Scientist: The target is the YozE SAM-like domain-containing protein from Fictibacillus aquaticus, possibly just one domain of it: MRLSGKWTEKMITKALADYFGSEETLPFSKEEYKELAHKVLQEWNGGENEEAFYSLVHDAVYDMLTN
The incumbent to begin with is a nanobody, numbered straight along its chain: QVQLVESGGGSVQAGGSLRLSCAASGRTFDLKIMAWFRQAPGKERENVAVIFLKSGITYYAESVKGRFTISRDNAKNTVYLQMNSLKPEDTAVYYCAASDEVPPNVTSPEAYDYWGQGTQVTVSS

Computed backbone of the complex, before any changes:
Amino acid sequence: MRLSGKWTEKMITKALADYFGSEETLPFSKEEYKELAHKVLQEWNGGENEEAFYSLVHDAVYDMLTN
Amino acid sequence: QVQLVESGGGSVQAGGSLRLSCAASGRTFDLKIMAWFRQAPGKERENVAVIFLKSGITYYAESVKGRFTISRDNAKNTVYLQMNSLKPEDTAVYYCAASDEVPPNVTSPEAYDYWGQGTQVTVSS
């Protein structure tokens, strides 16, 4: 399964919204979303499992917030 | 056990500034997140600002964006809230909060394990 950068940014936004309670007040620029999406896609093994991709997105968001 | 002590509260006229401090002591190694909350009489405790201690990422409530700044001094385990352009509606008891974990919804008081005693901020017209 091949995922777009735009779709990955959307998944990142949803994961961040869980932490802040809203998509409207997120303190991140468009460039930061693109960079993180690019990093996630580079780490993705091109596999078939959406759950594994979602886990990778969640891990990347958590790492960005805590490191 | 982490203890939090706020200071810097007081009375100021509208348009003025105050700087709050929150000193953390005890087992602070594992702290991941600190925040400021406030509670005005008859209202629910609400988030004002959040800081992730290692990354330095910050978040602000919409009502204070551009006026308040949260910051940290890692050398002293201290977090600050610089409050500029104060309005009467900013009048409240301000509380410092901290947690060892980053649970869902960091703007909720339930996200935080440790709390200070609060410091009063009064802004008169």
Where does it sit, and how far can we trust what we say about it?

Colleague: It sits on a patch built from the target's helix residues D18, Y19, F20, H58, Y62, M64, L65 and T66, plus G21, T25, P27, F28 and N67 in loops. The binder reaches it mainly with CDR2 and CDR3. Every structure and every verdict on binding here is computed; nobody has measured any of it.

Scientist: Take F52H + S55T, both in CDR2. F52 packs against the target's F20 and L65, while S55 H-bonds to the backbone of L65 and touches N67. Would this mutant be expected to raise or lower binding?

Colleague: Lower it, and by a lot, according to the prediction. The incumbent stays. The model finds no placement it trusts for either new side chain, so there are no new contacts to read. One plausible reason is that histidine is more polar than phenylalanine and suits a greasy spot less well.

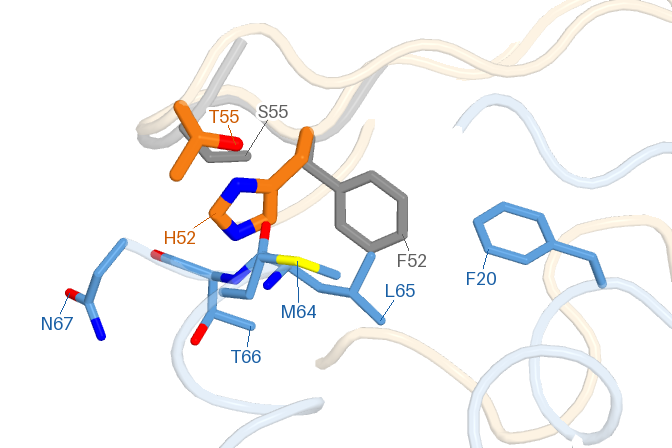
F52H and S55T laid onto the earlier design's pose, with old side chains gray, new ones orange and the target's F20, M64, L65, T66 and N67 blue. These views use one predicted model apiece and draw its polar contacts as dashes; only those that persist from model to model count as bonds in the text.

Scientist: Now CDR3, with P104K + N105G. P104 makes only slight contact with the target's D18 and Y19, and N105 H-bonds to those two residues, backbone to backbone. Does the mutant outperform the incumbent?

Colleague: Yes, it is predicted to bind better, so K104 and G105 carry forward. K104 now packs on D18 and Y19 and forms a salt bridge with D18, while G105 keeps the backbone H-bonds. V102 also gains contact with T66. The likely help is a positive charge set beside a negative one, though the two changes aren't tested apart.

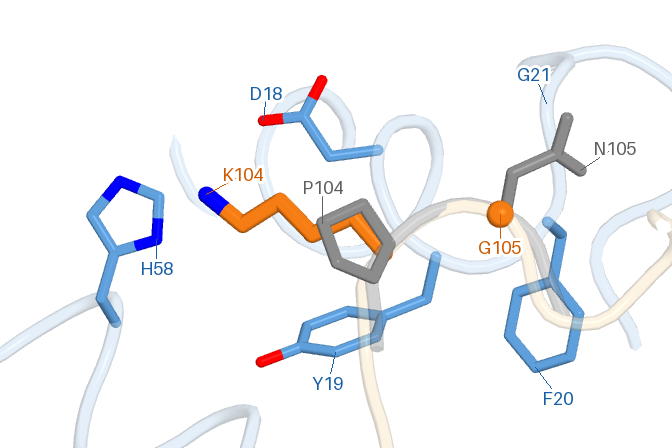
P104K and N105G beside the target's D18, Y19, F20, G21 and H58.

Scientist: Next, K32R + F52L + Y59I. K32, in CDR1, only grazes the target's Y62. F52 covers F20 and L65, and Y59, also in CDR2, packs on F20 and T25 and H-bonds to T25. How does this alter the interaction?

Colleague: It is predicted to weaken it greatly, and the incumbent stands. L52 keeps L65 but loses F20. I59 holds F20 and swaps T25 for P27, without the H-bond. R32 has no steady contact, and S55 drops N67. Leucine is greasy but lacks phenylalanine's flat aromatic ring, which may be part of the trouble; three changes together can't settle it.

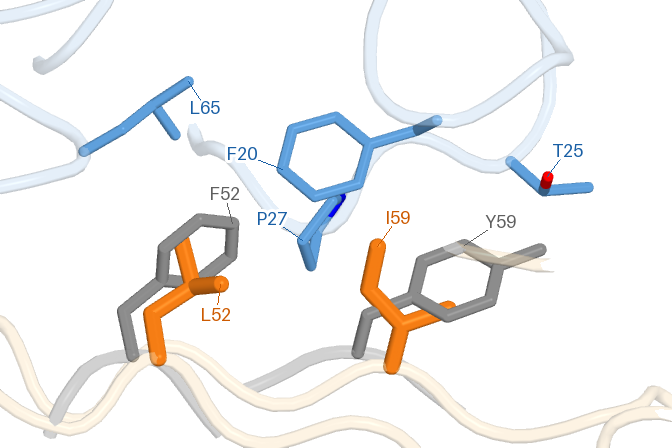
F52L and Y59I beside the target's F20, T25, P27 and L65.

Scientist: What about F52V + K104H? F52 still packs on F20 and L65, and K104 has its salt bridge with the target's D18 and its packing on D18 and Y19. Does the pair improve recognition?

Colleague: No, recognition is predicted to worsen sharply, and the incumbent is kept. Neither new side chain gets a reliable placement, so the contacts explain little. Valine is much smaller than phenylalanine, and histidine carries a weaker positive charge than lysine; either could matter.

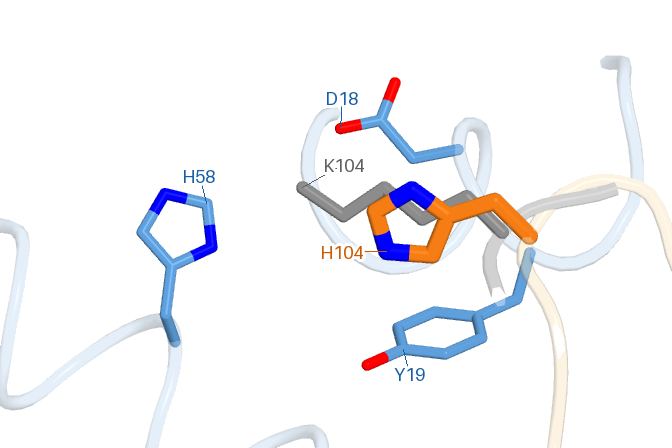
K104H beside the target's D18, Y19 and H58.

Scientist: Keep F52V but pair it with K104Y, so the same two CDR2 and CDR3 contacts are at stake. Up or down?

Colleague: Down, again by a wide margin in the prediction, so nothing carries forward. Here the model does place the residues. Y104 still packs on D18 and Y19, though without the salt bridge, while V52 only brushes L65 and T66. The shrunken contact at 52 looks like the larger loss, but that is an inference.

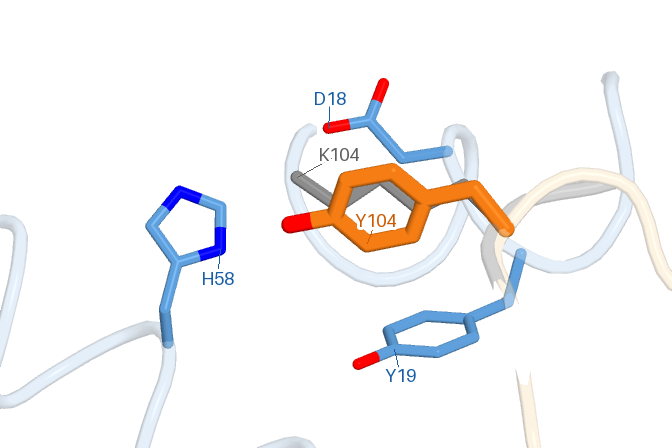
K104Y beside the target's D18, Y19 and H58.

Scientist: Then two histidines in CDR2, S55H + Y59H. S55 H-bonds to the backbone of L65 and touches N67; Y59 packs on F20 and T25 and H-bonds to T25. Does this mutant beat the incumbent?

Colleague: No, it is predicted to fall far short, and the incumbent remains. H59 actually keeps the old contacts and adds P27 and an H-bond to T25's backbone. H55, however, gives up its H-bond for packing on M64, and neighbouring I57 loses both M64 and L65. A bulky side chain at 55 may be crowding out good greasy contact nearby.

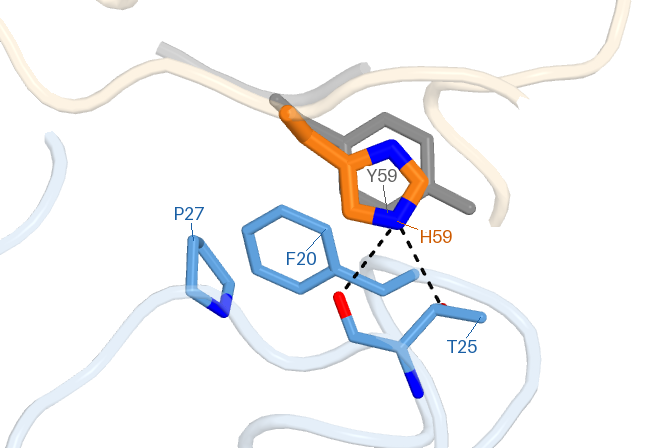
Y59H beside the target's F20, T25 and P27.

Scientist: I57M + V106T next. I57, in CDR2, packs on the target's F28, M64 and L65. V106, in CDR3, packs on F20 and H-bonds to Y19, backbone to backbone. What happens to the interaction?

Colleague: It is much diminished in the prediction, and the incumbent holds. M57 keeps F28 and M64 but loses L65. T106 keeps the backbone H-bond and adds a side-chain H-bond to Y19's backbone, yet no longer packs on F20. An extra H-bond apparently doesn't pay for lost greasy contact, though we can't divide the blame between the two changes.

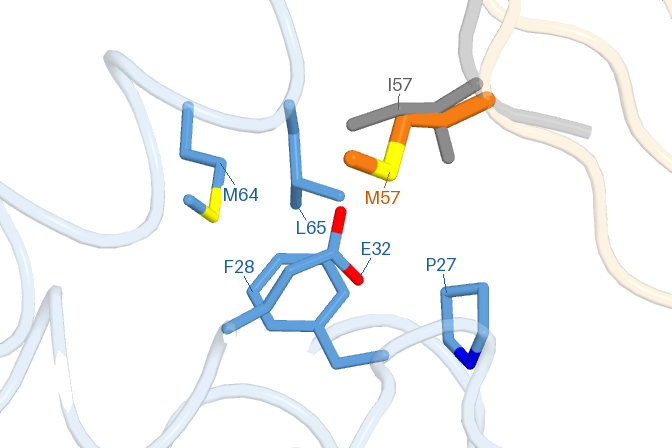
I57M beside the target's P27, F28, E32, M64 and L65.

Scientist: How about adding grease, with S55L + T107I? S55 has its H-bond to L65's backbone and its contact with N67, and T107, in CDR3, packs on F20. Does that confer better recognition?

Colleague: No, recognition is expected to be far worse, and the incumbent stays. The model can't settle either side chain. Leucine can't make serine's side-chain H-bond and is bulkier, which is a fair suspicion at 55; the role of I107 stays open.

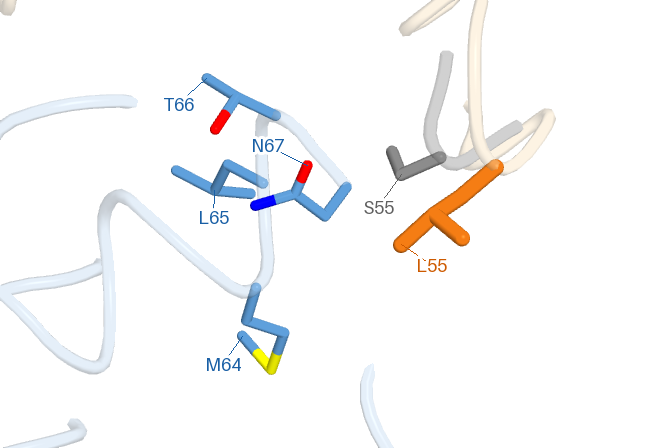
S55L beside the target's M64, L65, T66 and N67.

Scientist: Two charged residues now, F52E + K104R. F52 packs on F20 and L65; K104 pairs with D18 and packs on D18 and Y19. Would binding rise or fall?

Colleague: Fall, and steeply, by the prediction. The incumbent is unchanged. Neither residue has a trusted placement. Arginine keeps the positive charge, so the more likely culprit is glutamate, whose negative charge is a poor match for the greasy F20 and L65.

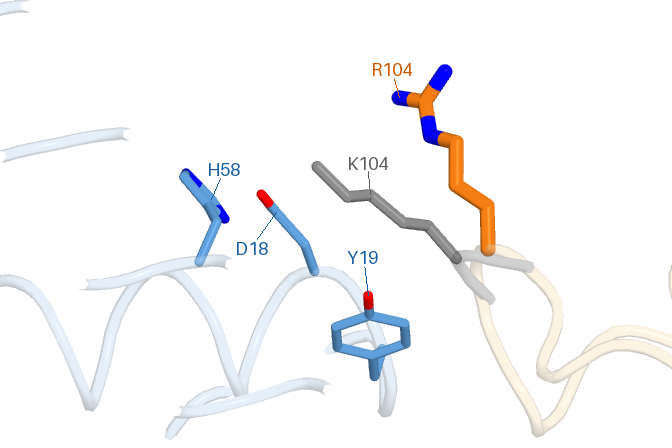
K104R laid onto the earlier design's pose, beside the target's D18, Y19 and H58.

Scientist: Staying in CDR3, K104N + T107V. K104 has the same contacts as before, and T107 packs on F20. Does the mutant outperform?

Colleague: No, it is predicted to bind less well, though the drop is not among the largest. The incumbent stays. N104 touches D18 alone, with no salt bridge and no Y19, while V107 still packs on F20. Losing lysine's charge and reach is the simplest explanation.

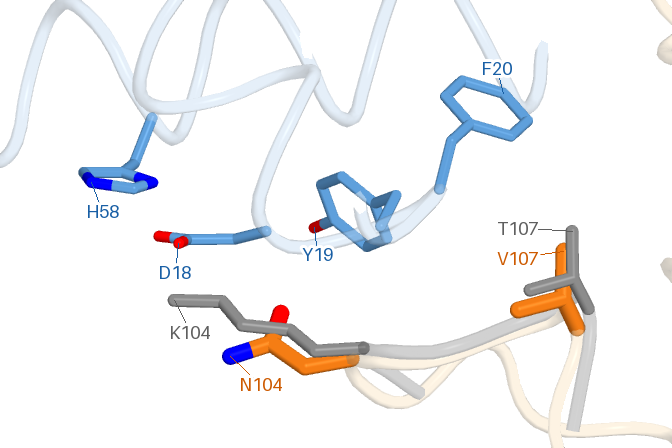
K104N and T107V beside the target's D18, Y19, F20 and H58.

Scientist: P103R + T107L, also in CDR3. P103 barely meets the target's Y19, and T107 packs on F20. How does the interaction change?

Colleague: It is predicted to strengthen, so R103 and L107 join the incumbent. The listed contacts hardly move: R103 still barely meets Y19, and L107 still packs on F20. Leucine is larger and greasier than threonine, which may suit F20, but R103 could contribute too.

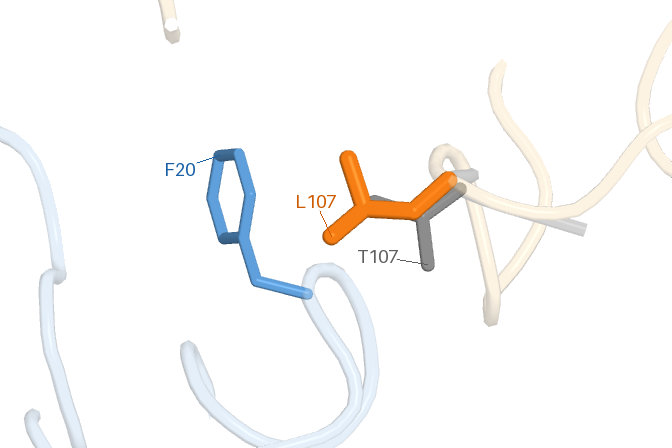
T107L beside the target's F20.

Scientist: Next is K54Y + V102M. K54, in CDR2, packs on and H-bonds to N67. V102, in CDR3, packs on Y19 and T66. Is recognition improved?

Colleague: No, it is predicted to worsen, and the incumbent stays. M102 gains Y62 while keeping Y19 and T66. Y54, though, only grazes T66 and N67, S55 loses N67, and V106 loses Y19. The weakened grip on polar N67 may outweigh methionine's gain.

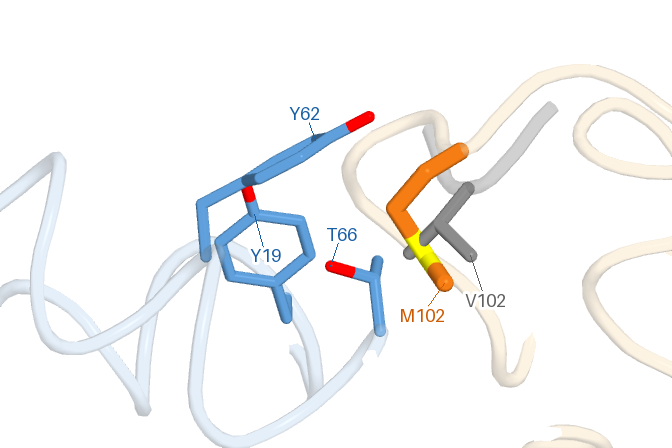
V102M beside the target's Y19, Y62 and T66.

Scientist: S55G + T58P + G105P: S55 has its L65 H-bond and N67 contact, T58 in CDR2 just touches P27, and G105 H-bonds to D18 and Y19 through its backbone. Raise or lower?

Colleague: Lower, by a large margin in the prediction; the incumbent is kept. G55 has no side chain to H-bond with and barely meets N67. P58 is much like T58. P105 loses the backbone H-bonds and only skims D18, Y19 and G21, while K104 loses its salt bridge and V102 loses T66. Proline's stiffness is a likely problem at 105, but S55G may share the blame.

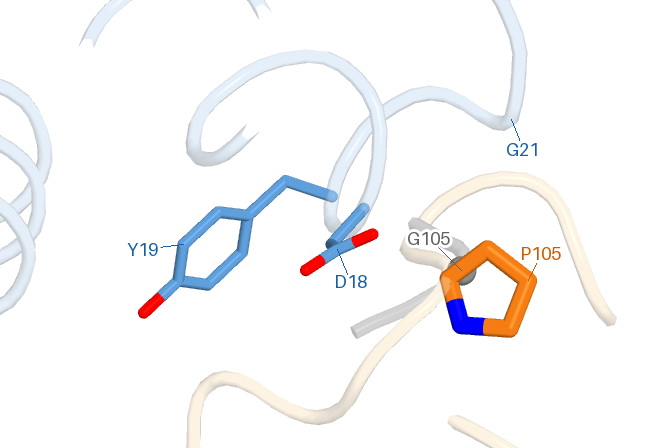
G105P beside the target's D18, Y19 and G21.

Scientist: T58L + K104P, then. T58 grazes P27, and K104 packs on D18 and Y19 and pairs with D18. Does this one win?

Colleague: Neither wins; the two are predicted to perform about alike, and the incumbent stays. L58 still grazes P27, and P104 keeps Y19 but loses D18 and the salt bridge. So that salt bridge may be worth less than it looks, unless L58 is making up for it.

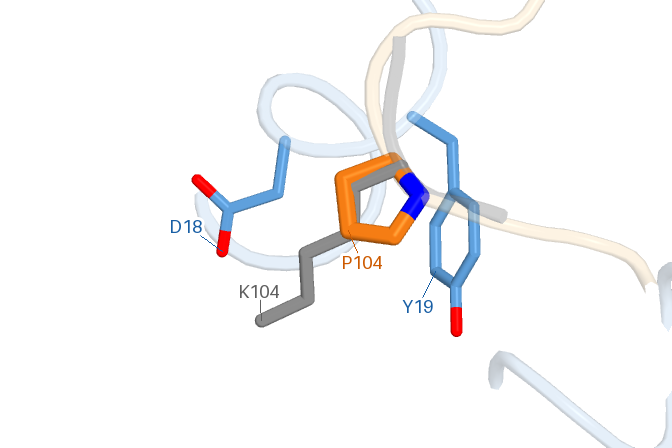
K104P beside the target's D18 and Y19.

Scientist: T58L again, now with G105T + V106I. T58 grazes P27, G105 has its backbone H-bonds to D18 and Y19, and V106 has one to Y19 and packs on Y19 and F20. What does this do to the interaction?

Colleague: It is predicted to enhance it, and L58, T105 and I106 carry forward. T105 swaps the backbone H-bonds for a side-chain H-bond to Y19's backbone. I106 keeps all of V106's contacts, and K104 loses its salt bridge. Isoleucine's extra greasy bulk against Y19 and F20 is a reasonable guess at the cause, not an isolated one.

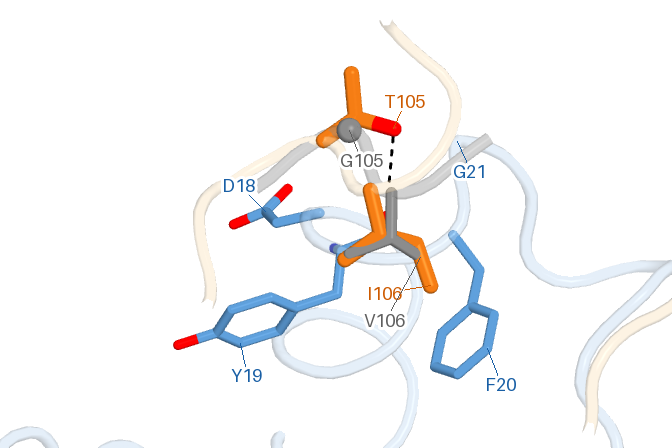
G105T and V106I beside the target's D18, Y19, F20 and G21.

Scientist: D30S + T105G: D30, in CDR1, has no steady contact with the target, and T105 H-bonds to Y19's backbone. Any better recognition?

Colleague: No, recognition is predicted to be about the same, so the incumbent stays. S30 still touches nothing steadily. G105 regains the backbone H-bonds to D18 and Y19, and K104 regains its salt bridge, but I106 loses Y19. Those gains and losses may simply cancel.

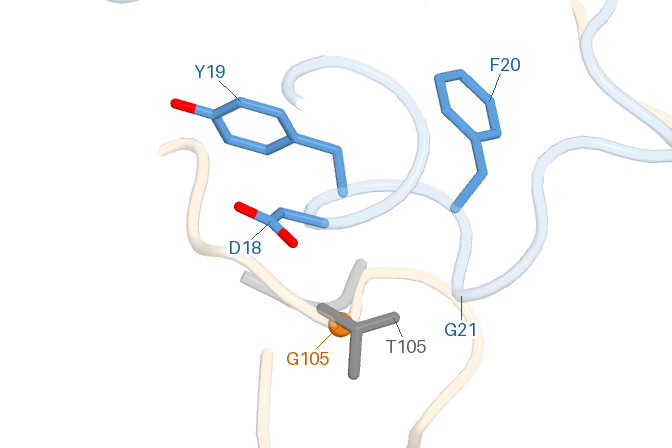
T105G beside the target's D18, Y19, F20 and G21.

Scientist: And Y59N + V102P? Y59 now packs on F20 only, and V102 packs on Y19, Y62 and T66. Up or down?

Colleague: Neither; predicted binding stays about level, and the incumbent is kept. N59 still packs on F20. P102 keeps Y62 and T66 but loses Y19, and S55 loses N67, while the binder's E101 gains packing and an H-bond with Y62. That new contact may offset the losses.

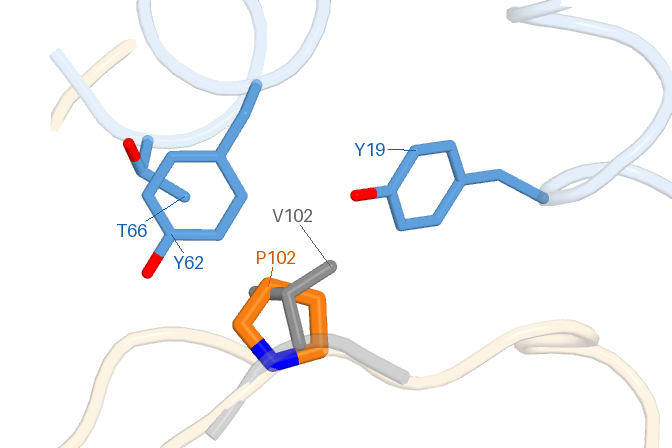
V102P beside the target's Y19, Y62 and T66.

Scientist: So which design ends up on top?

Colleague: The mutant with L58, T105 and I106, built on K104, R103 and L107. It is predicted to bind far better than the starting design. Its sequence is: QVQLVESGGGSVQAGGSLRLSCAASGRTFDLKIMAWFRQAPGKERENVAVIFLKSGILYYAESVKGRFTISRDNAKNTVYLQMNSLKPEDTAVYYCAASDEVRKTILSPEAYDYWGQGTQVTVSS

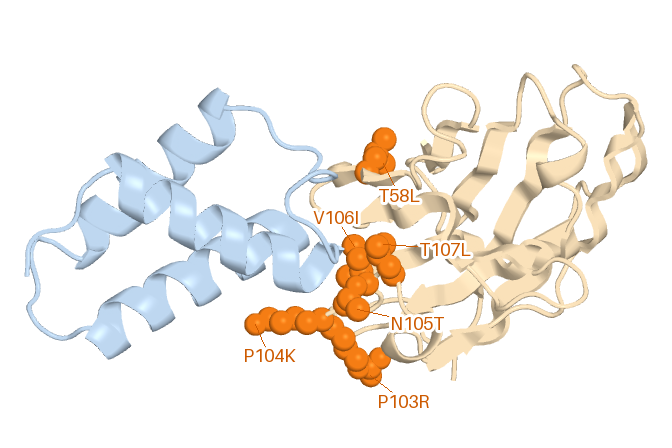
The whole final complex, with the target pale blue, the binder pale orange, and the side chains that differ from the start as orange spheres.

Scientist: What does this target want from a binder, then?

Colleague: The predictions favor a greasy core with a few well-placed polar contacts. In CDR2, keep F52 against F20 and L65: histidine, leucine, valine and glutamate all come with large predicted losses, though always alongside other changes. Keep S55 small and able to H-bond to L65's backbone; threonine, histidine, leucine and glycine all sit in much weaker mutants. I57 seems worth keeping for F28, M64 and L65, and K54 for N67, each on the evidence of one paired test.

In CDR3, favor greasy side chains at 106 and 107, facing F20; isoleucine and leucine there appear in the improved mutants, and polar T106 in a much weaker one. Position 105 accepts glycine or threonine, but proline looks risky.

Other positions are less clear. Lysine at 104 suits D18, yet proline there comes out level, and the final design does without the salt bridge. Y59 and V102 also tolerate some change, since N59 and P102 together cost nothing in the prediction. Above all, avoid putting charge or lost bulk at 52, or extra bulk at 55.